Side-chain changes in a nanobody directed at a Shewanella thermonuclease family protein

The site considered here, on a thermonuclease family protein from Shewanella, mixes hydrophobic and charged side chains across two helical stretches and an adjoining loop. A binder must cover the nonpolar surface without leaving nearby polar groups cut off from both water and hydrogen-bond partners. All structures and binding effects described here are inferred by computation, and none is measured.

The target sequence, possibly one domain of the protein, is: MITGAHAVDSGIITVKKVVSVYDGDTFRAILPNETKDQKIRVRGVDTPEIKGQCSYEKDAALRARDFTKSLLMNAKVIQLSDVGEEKYHRVLAKVTIDGVDLANTLISEGLGRQWKGRRESWCVPVTH

The starting nanobody is: QVQLVESGGGLVQAGGSLRLSCAASGRTSSLRQMGWFRRAPGKEREFVATIFLRTGVPFYTDSVKGRFTISRDHAKNTVSLQMNSLRPEDTAVYYCAAIGRPPFGAGPEDYDYWGQGTRVTVSA

Co-folded model of the target and the binder:
Amino acid sequence: MITGAHAVDSGIITVKKVVSVYDGDTFRAILPNETKDQKIRVRGVDTPEIKGQCSYEKDAALRARDFTKSLLMNAKVIQLSDVGEEKYHRVLAKVTIDGVDLANTLISEGLGRQWKGRRESWCVPVTH
Amino acid sequence: QVQLVESGGGLVQAGGSLRLSCAASGRTSSLRQMGWFRRAPGKEREFVATIFLRTGVPFYTDSVKGRFTISRDHAKNTVSLQMNSLRPEDTAVYYCAAIGRPPFGAGPEDYDYWGQGTRVTVSA
């Protein structure tokens, strides 16, 4: 009988290897029992886009990407939960790095915003 | 509410090293980032390095990557800047700065607290 399968059925997947980091909320990783990498979209957060509409968004995107990359590459354990699929063959998941939620970390540090179902502009006027 | 005190500045020959320290005191639990800016004579203040205090993730301006290392001592609310392979163009007053509310950026306008500065002079 497959007793290990019941532990996997808890909906938690431990990432085998991080392959690359595209931006603050998207990276590629090899998951257990797979030989090819999967594109992982971090559930619940939106980060600036690398090909953003303004210089502020582009700079913020590189900062968010490098932040996420640093956390992922230095992590001991990366876990996916609440796993689903999106368009474009992405795995949509809650991402936990050494027990800490990545989306919440990005939001608390101002590198991302809570995802509300649509993308909001990262290009705002200076208020001073 | 937060006081920043720099130390470690001085005179050094090109190619040499210095280590700057910044100690934070007061209401430090709200601090999110600490870092370093510098101002050379006749120039505007420029970003050098910052570190996210909770995660330890560092960021550097391009001209110092590979030569400067920012680090934190989480227990002591202290941030250090190890400066190696110093060049005459690194001559400046170096300021410790910290973000105590959640402004999200790397420019000087995003930093709430500033030290008095410590002078670094790199002779040819």

Numbering runs sequentially along each chain and follows no antibody scheme. In the starting model, binder residues Phe52, Thr55, Val57 and Phe59 of CDR2 surround target Phe67. Arg32 of CDR1 hydrogen-bonds to the backbone of target Ser108, and Phe104 of CDR3 rests against target Gly110. Each step modifies the running best, initially this design, and is compared with it.

Step 1 combines V57I and P58A in CDR2, and predicted affinity is far lower. Binder Val57 lies against target Phe67, Ser70 and Leu71, while Pro58 has no lasting contact. The variant cannot be placed reliably on the target. Extra bulk at 57 or a looser backbone at 58 could be responsible.

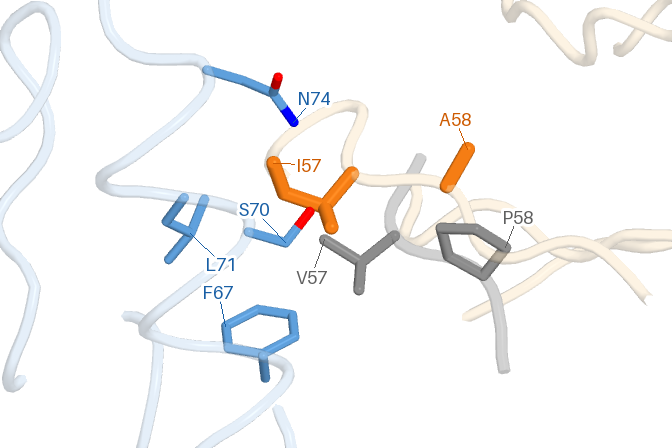
V57I and P58A beside target Phe67, Ser70 and Leu71, with old side chains in gray, new ones in orange and target residues in blue. Each close-up shows one of several predicted models, with close polar atoms joined by dashes; the text follows the consensus of the predictions, so the two can differ.

Step 2 makes F104I and A106G in CDR3, a pair strongly disfavored by the calculation. Beforehand, binder Phe104 covers target Gly110 and binder Ala106 grazes target Arg63; afterward, no dependable pose emerges. A branched side chain may fit the flat backbone around a glycine less well than a ring does, although the two changes are not separated.

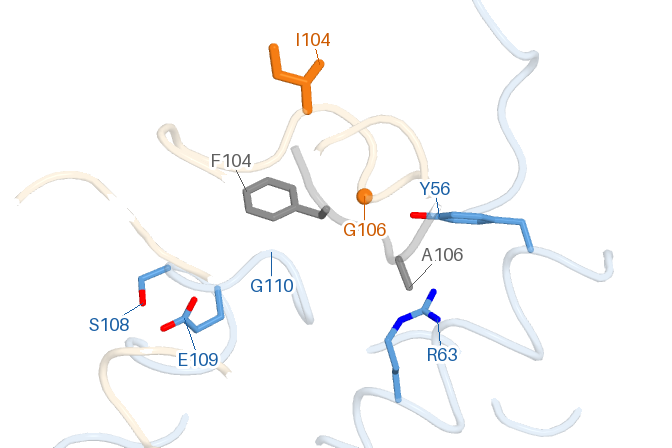
F104I and A106G, overlaid on the earlier pose, near target Arg63, Glu109 and Gly110.

Step 3 tries V57I alone, and the variant is predicted to bind worse. Isoleucine still meets target Phe67, Ser70 and Leu71, but the nanobody shifts. Binder Thr55 loses target Leu71, while CDR3 gains contacts with target Arg113, Trp122 and His128. The added methyl group seems to disturb a close fit, and the new contacts do not compensate. The larger loss in step 1 suggests that P58A adds its own cost there.

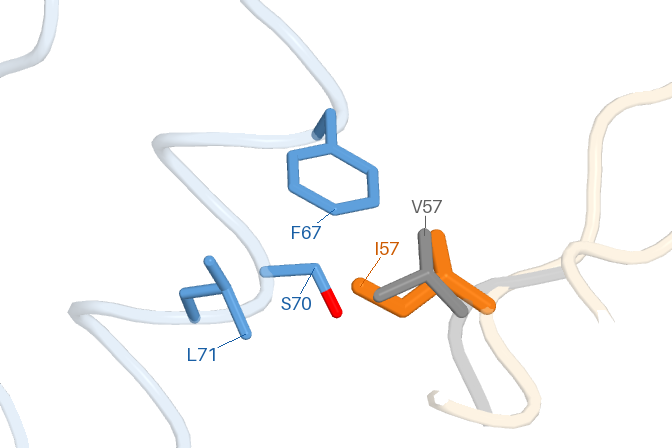
V57I against target Phe67, Ser70 and Leu71.

Step 4, F52T in CDR2, is expected to hurt greatly. The binder's phenyl ring spans target Phe67, Glu109 and Leu111, linking the two sides of the site. With threonine the model finds no convincing complex, probably because a short, polar side chain cannot fill that space.

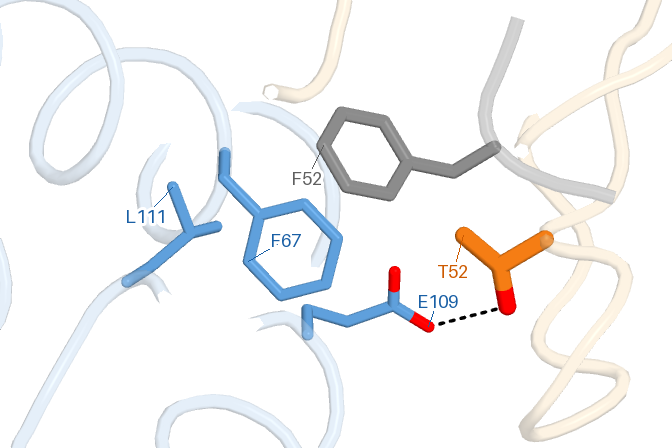
F52T among target Phe67, Glu109 and Leu111.

Step 5 pairs P58T in CDR2 with P103G in CDR3, and predicted affinity is higher. Neither proline engages the target consistently, nor does the new Thr58, but binder Gly103 forms a backbone-to-backbone hydrogen bond with target Glu109. Glycine has the amide hydrogen that proline lacks and allows more backbone conformations. That offers a plausible explanation, though neither change is tested alone. Both enter the running best.

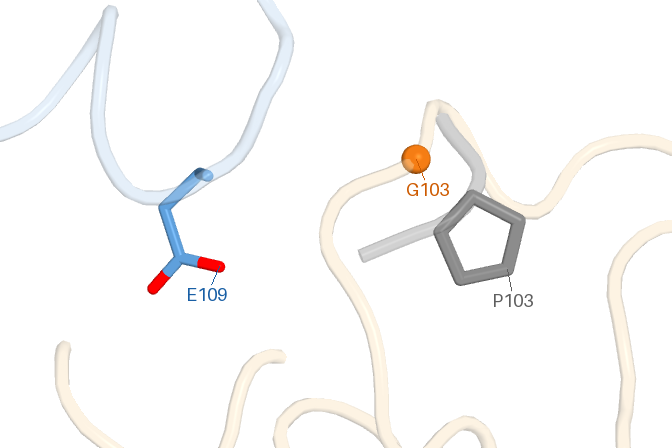
P103G beside target Glu109, with the old binder overlaid on the new pose.

Step 6 introduces F104Y and A106R, leaving the nanobody much less likely to bind, by the model. In the running best, binder Phe104 now contacts target Pro48, Ala60, Arg63 and Leu111, and its backbone hydrogen-bonds to Arg63, which binder Ala106 also brushes. The variant has no trustworthy pose. A hydroxyl may be hard to accommodate here, and the new arginine may repel target Arg63.

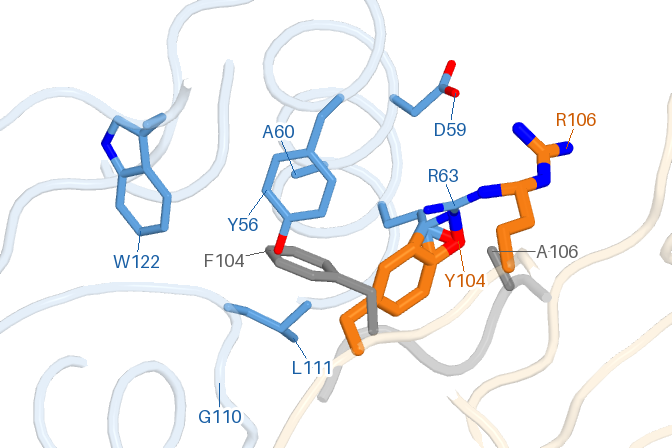
F104Y and A106R near target Ala60, Arg63 and Leu111.

Step 7, G100A in CDR3, leaves predicted affinity essentially unchanged. Neither residue holds a contact with the target. A salt bridge appears between binder Arg32 and target Glu109, but it brings no evident net benefit, and the change is not kept.

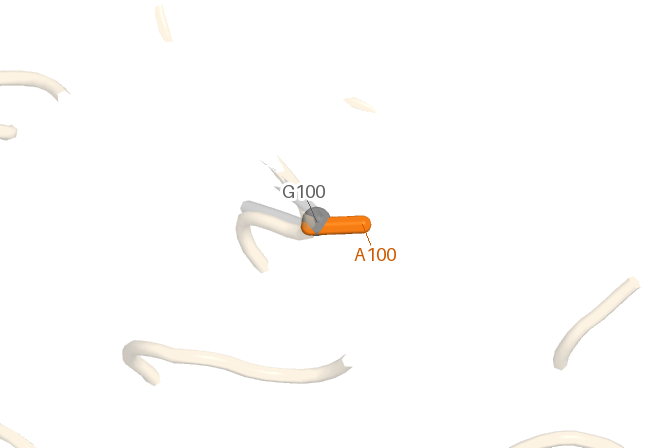
G100A, with no target residue near enough to draw.

Step 8 joins R32K in CDR1 to G105D in CDR3, and the result is predicted to bind far worse. Binder Arg32 had bonded to the backbone of target Ser108, with binder Gly105 just reaching target Arg63. No well-defined complex remains. Lysine may fail to reproduce arginine's reach and bonding geometry, or aspartate may strain a turn that needs glycine.

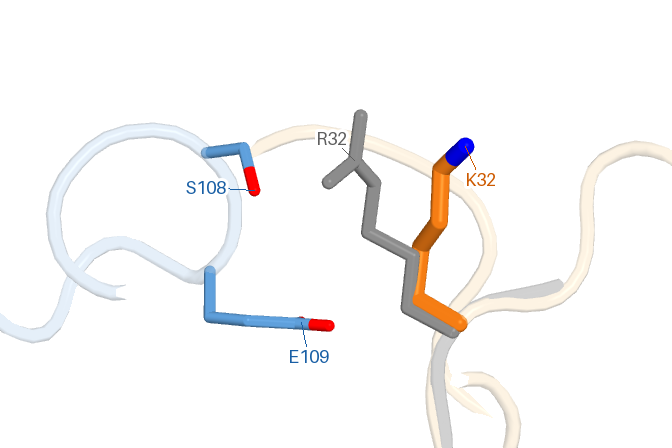
R32K, superimposed on the earlier pose, beside target Ser108 and Glu109.

Step 9 makes G107L in CDR3, and predicted affinity is far higher. Neither glycine nor leucine has a persistent target contact, and binder Phe104 even loses its contacts with target Ala60 and Leu111. The contacts therefore do not explain the gain. Leucine might steady the loop's own conformation, but that is conjecture. The change joins P58T and P103G in the running best.

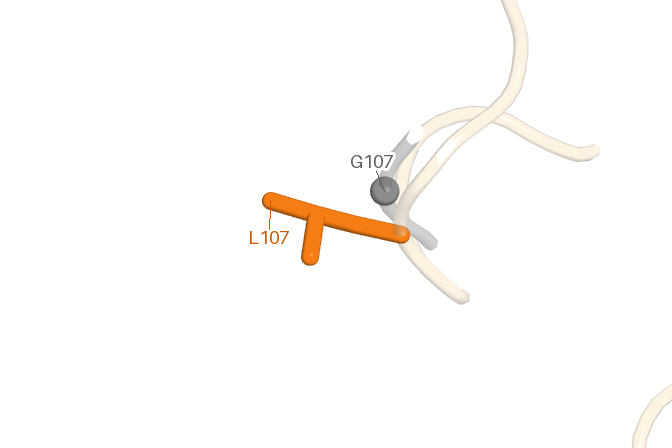
G107L, with no target residue within drawing distance.

Step 10, F52Y with F104H, is strongly disfavored by the calculation. Binder Tyr52 keeps target Phe67 and Glu109 and adds Leu111. Binder His104 keeps target Arg63, bonds to it through its own backbone, and adds target Tyr56 and Ala60. The wider contacts do not account for the loss. Both rings become more polar, so the cost of removing their water may outweigh what they gain.

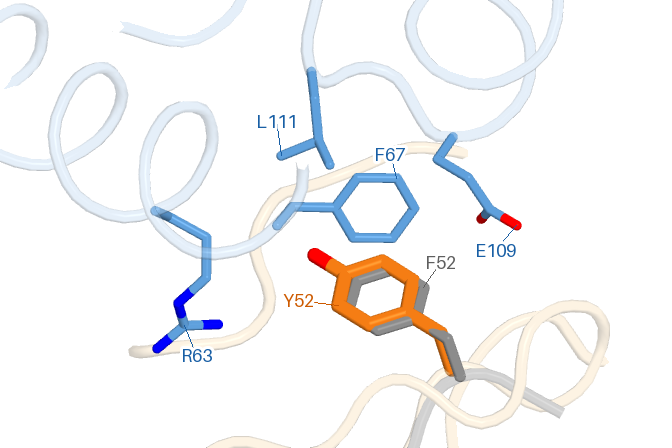
F52Y among target Arg63, Phe67, Glu109 and Leu111.

Step 11 tests F52R, and the model makes binding much less likely. The ring that lay against target Phe67 and Glu109 is gone, and the variant's placement is uncertain. Arginine could in principle pair with the glutamate, but this position appears to need nonpolar packing more than a complementary charge.

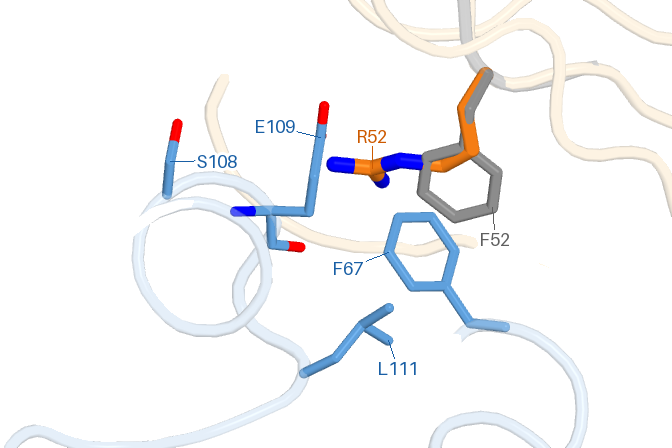
F52R, overlaid on the earlier pose, near target Phe67, Ser108, Glu109 and Leu111.

Step 12 brings F59R into CDR2, and predicted affinity is far lower. Binder Phe59 lies along a target helix, over Arg63, Asp66 and Phe67, whereas the arginine variant gives no reliable pose. Lost aromatic packing and repulsion from Arg63 could outweigh any attraction to Asp66.

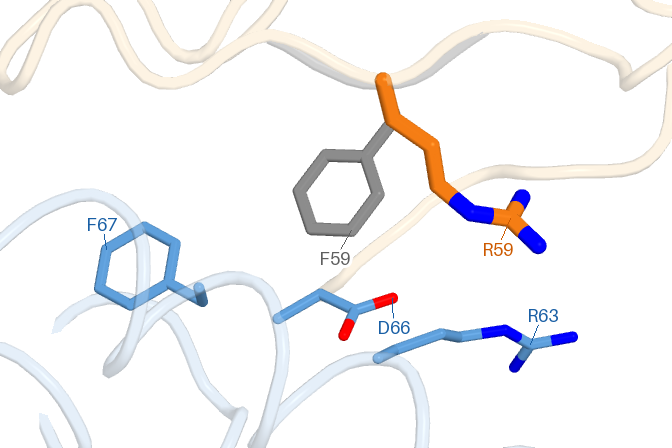
F59R, superimposed on the earlier pose, against target Arg63, Asp66 and Phe67.

Step 13, V57D, is expected to hurt severely. Valine's fit against target Phe67, Ser70 and Leu71 gives way to an unresolved complex. A carboxylate in this largely nonpolar spot would presumably shed water without finding a positive partner.

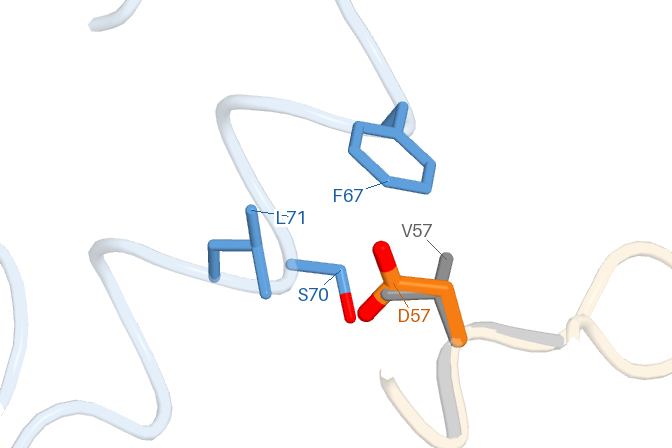
V57D, overlaid on the earlier pose, beside target Phe67, Ser70 and Leu71.

Step 14 makes V57A, and this variant is predicted to bind much worse. No secure pose is found, and alanine is probably too short to reach the target surface that valine covers. Together with isoleucine and aspartate, it suggests that binder position 57 selects for size as well as hydrophobicity.

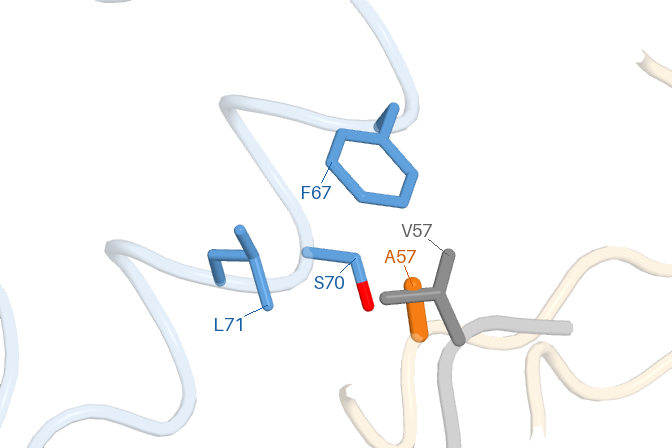
V57A facing target Phe67, Ser70 and Leu71.

Step 15 couples F52Y with P102L in CDR3, and the calculation disfavors it heavily. Binder Tyr52 adds contacts with target Arg63 and Leu111, but where Pro102 rested on target Glu109, leucine only skims Gly110. The nanobody moves: its Gly103 loses the backbone bond to target Glu109, its Val57 leaves target Ser70, and its Arg32 switches from the backbone of target Ser108 to that of Glu109. New contacts from binder Arg54 to target Ser108 and from binder Phe104 to target Tyr56 apparently do not make up the difference.

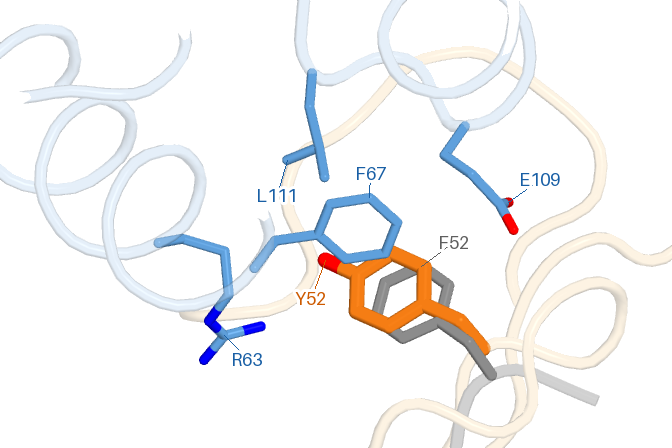
F52Y with target Arg63, Phe67, Glu109 and Leu111.

Step 16 combines P102H and F104Q, giving far lower predicted affinity. Binder Pro102 and Phe104 had lain against target Glu109 and Arg63, respectively, and the variant cannot be positioned with confidence. Both replacements are more polar, and losing proline may also loosen the loop; their shares of the effect are unknown.

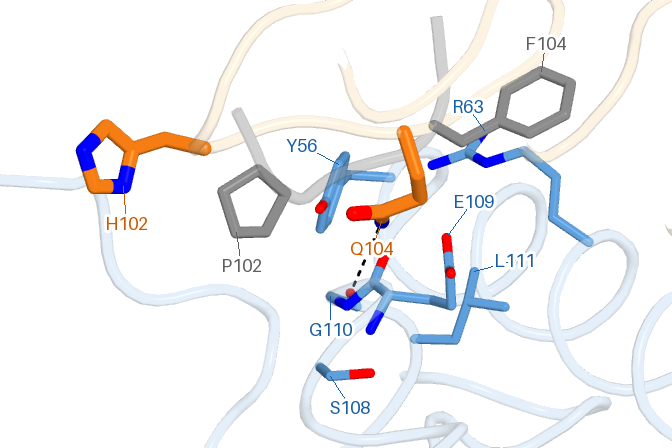
P102H and F104Q near target Arg63, Glu109 and Gly110.

Step 17 examines F104Y alone, and the nanobody is predicted to bind far worse. Tyrosine retains target Arg63, adds Ala60 and forms a hydrogen bond from its backbone to Arg63, so the contacts reveal no obvious defect. The only chemical difference is a hydroxyl, which may be partly buried without a partner. This hints that F104Y also contributes to the loss in step 6.

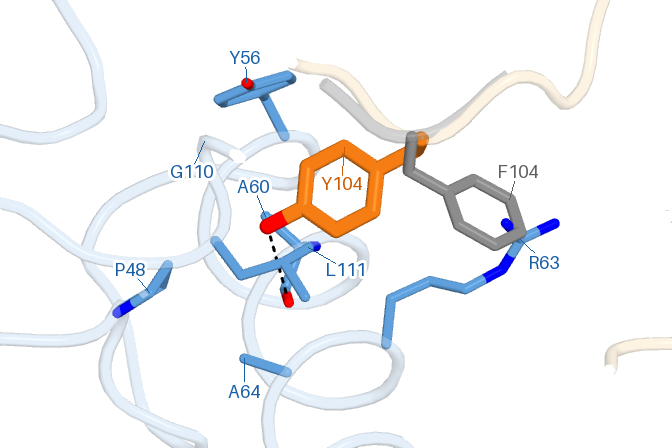
F104Y surrounded by target Pro48, Tyr56, Ala60, Arg63 and Leu111.

Step 18 makes F52L and V57A together, and by the model the variant is much less likely to bind. Both original side chains touch target Phe67, and shrinking them leaves no credible pose. Because V57A alone is strongly disfavored, this step says little about leucine at 52.

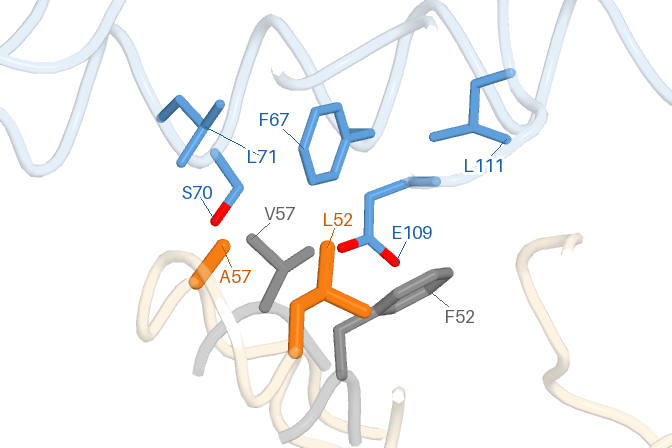
F52L and V57A near target Phe67, Ser70, Leu71 and Glu109.

The best design overall is the one from step 9, carrying P58T, P103G and G107L. Its interface is modelled with confidence, and its predicted affinity is far higher than that of the start.

Its sequence is: QVQLVESGGGLVQAGGSLRLSCAASGRTSSLRQMGWFRRAPGKEREFVATIFLRTGVTFYTDSVKGRFTISRDHAKNTVSLQMNSLRPEDTAVYYCAAIGRPGFGALPEDYDYWGQGTRVTVSA

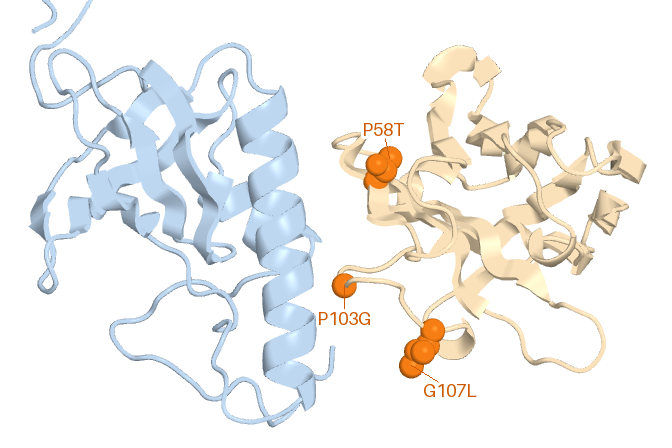
The whole final complex, with the target in pale blue, the binder in pale orange and side chains that differ from the start as orange spheres.

The predictions favor a binder that encloses target Phe67 with closely fitted, mostly nonpolar CDR2 side chains: phenylalanine at 52 and 59 and valine at 57, with Thr55 alongside. At target Ser108 and Glu109, the favored design uses binder Arg32 for a hydrogen bond and a salt bridge, Pro102 for packing and Gly103 for a backbone hydrogen bond, although these positions are changed only in pairs. Elsewhere in CDR3, the predictions favor phenylalanine at 104 against target Arg63, and leucine over glycine at 107 despite its lack of a steady contact. They argue against replacing the CDR2 hydrophobic residues with charged ones, enlarging or shrinking Val57, and putting more polar side chains at 52 or 104, even when these touch more of the target.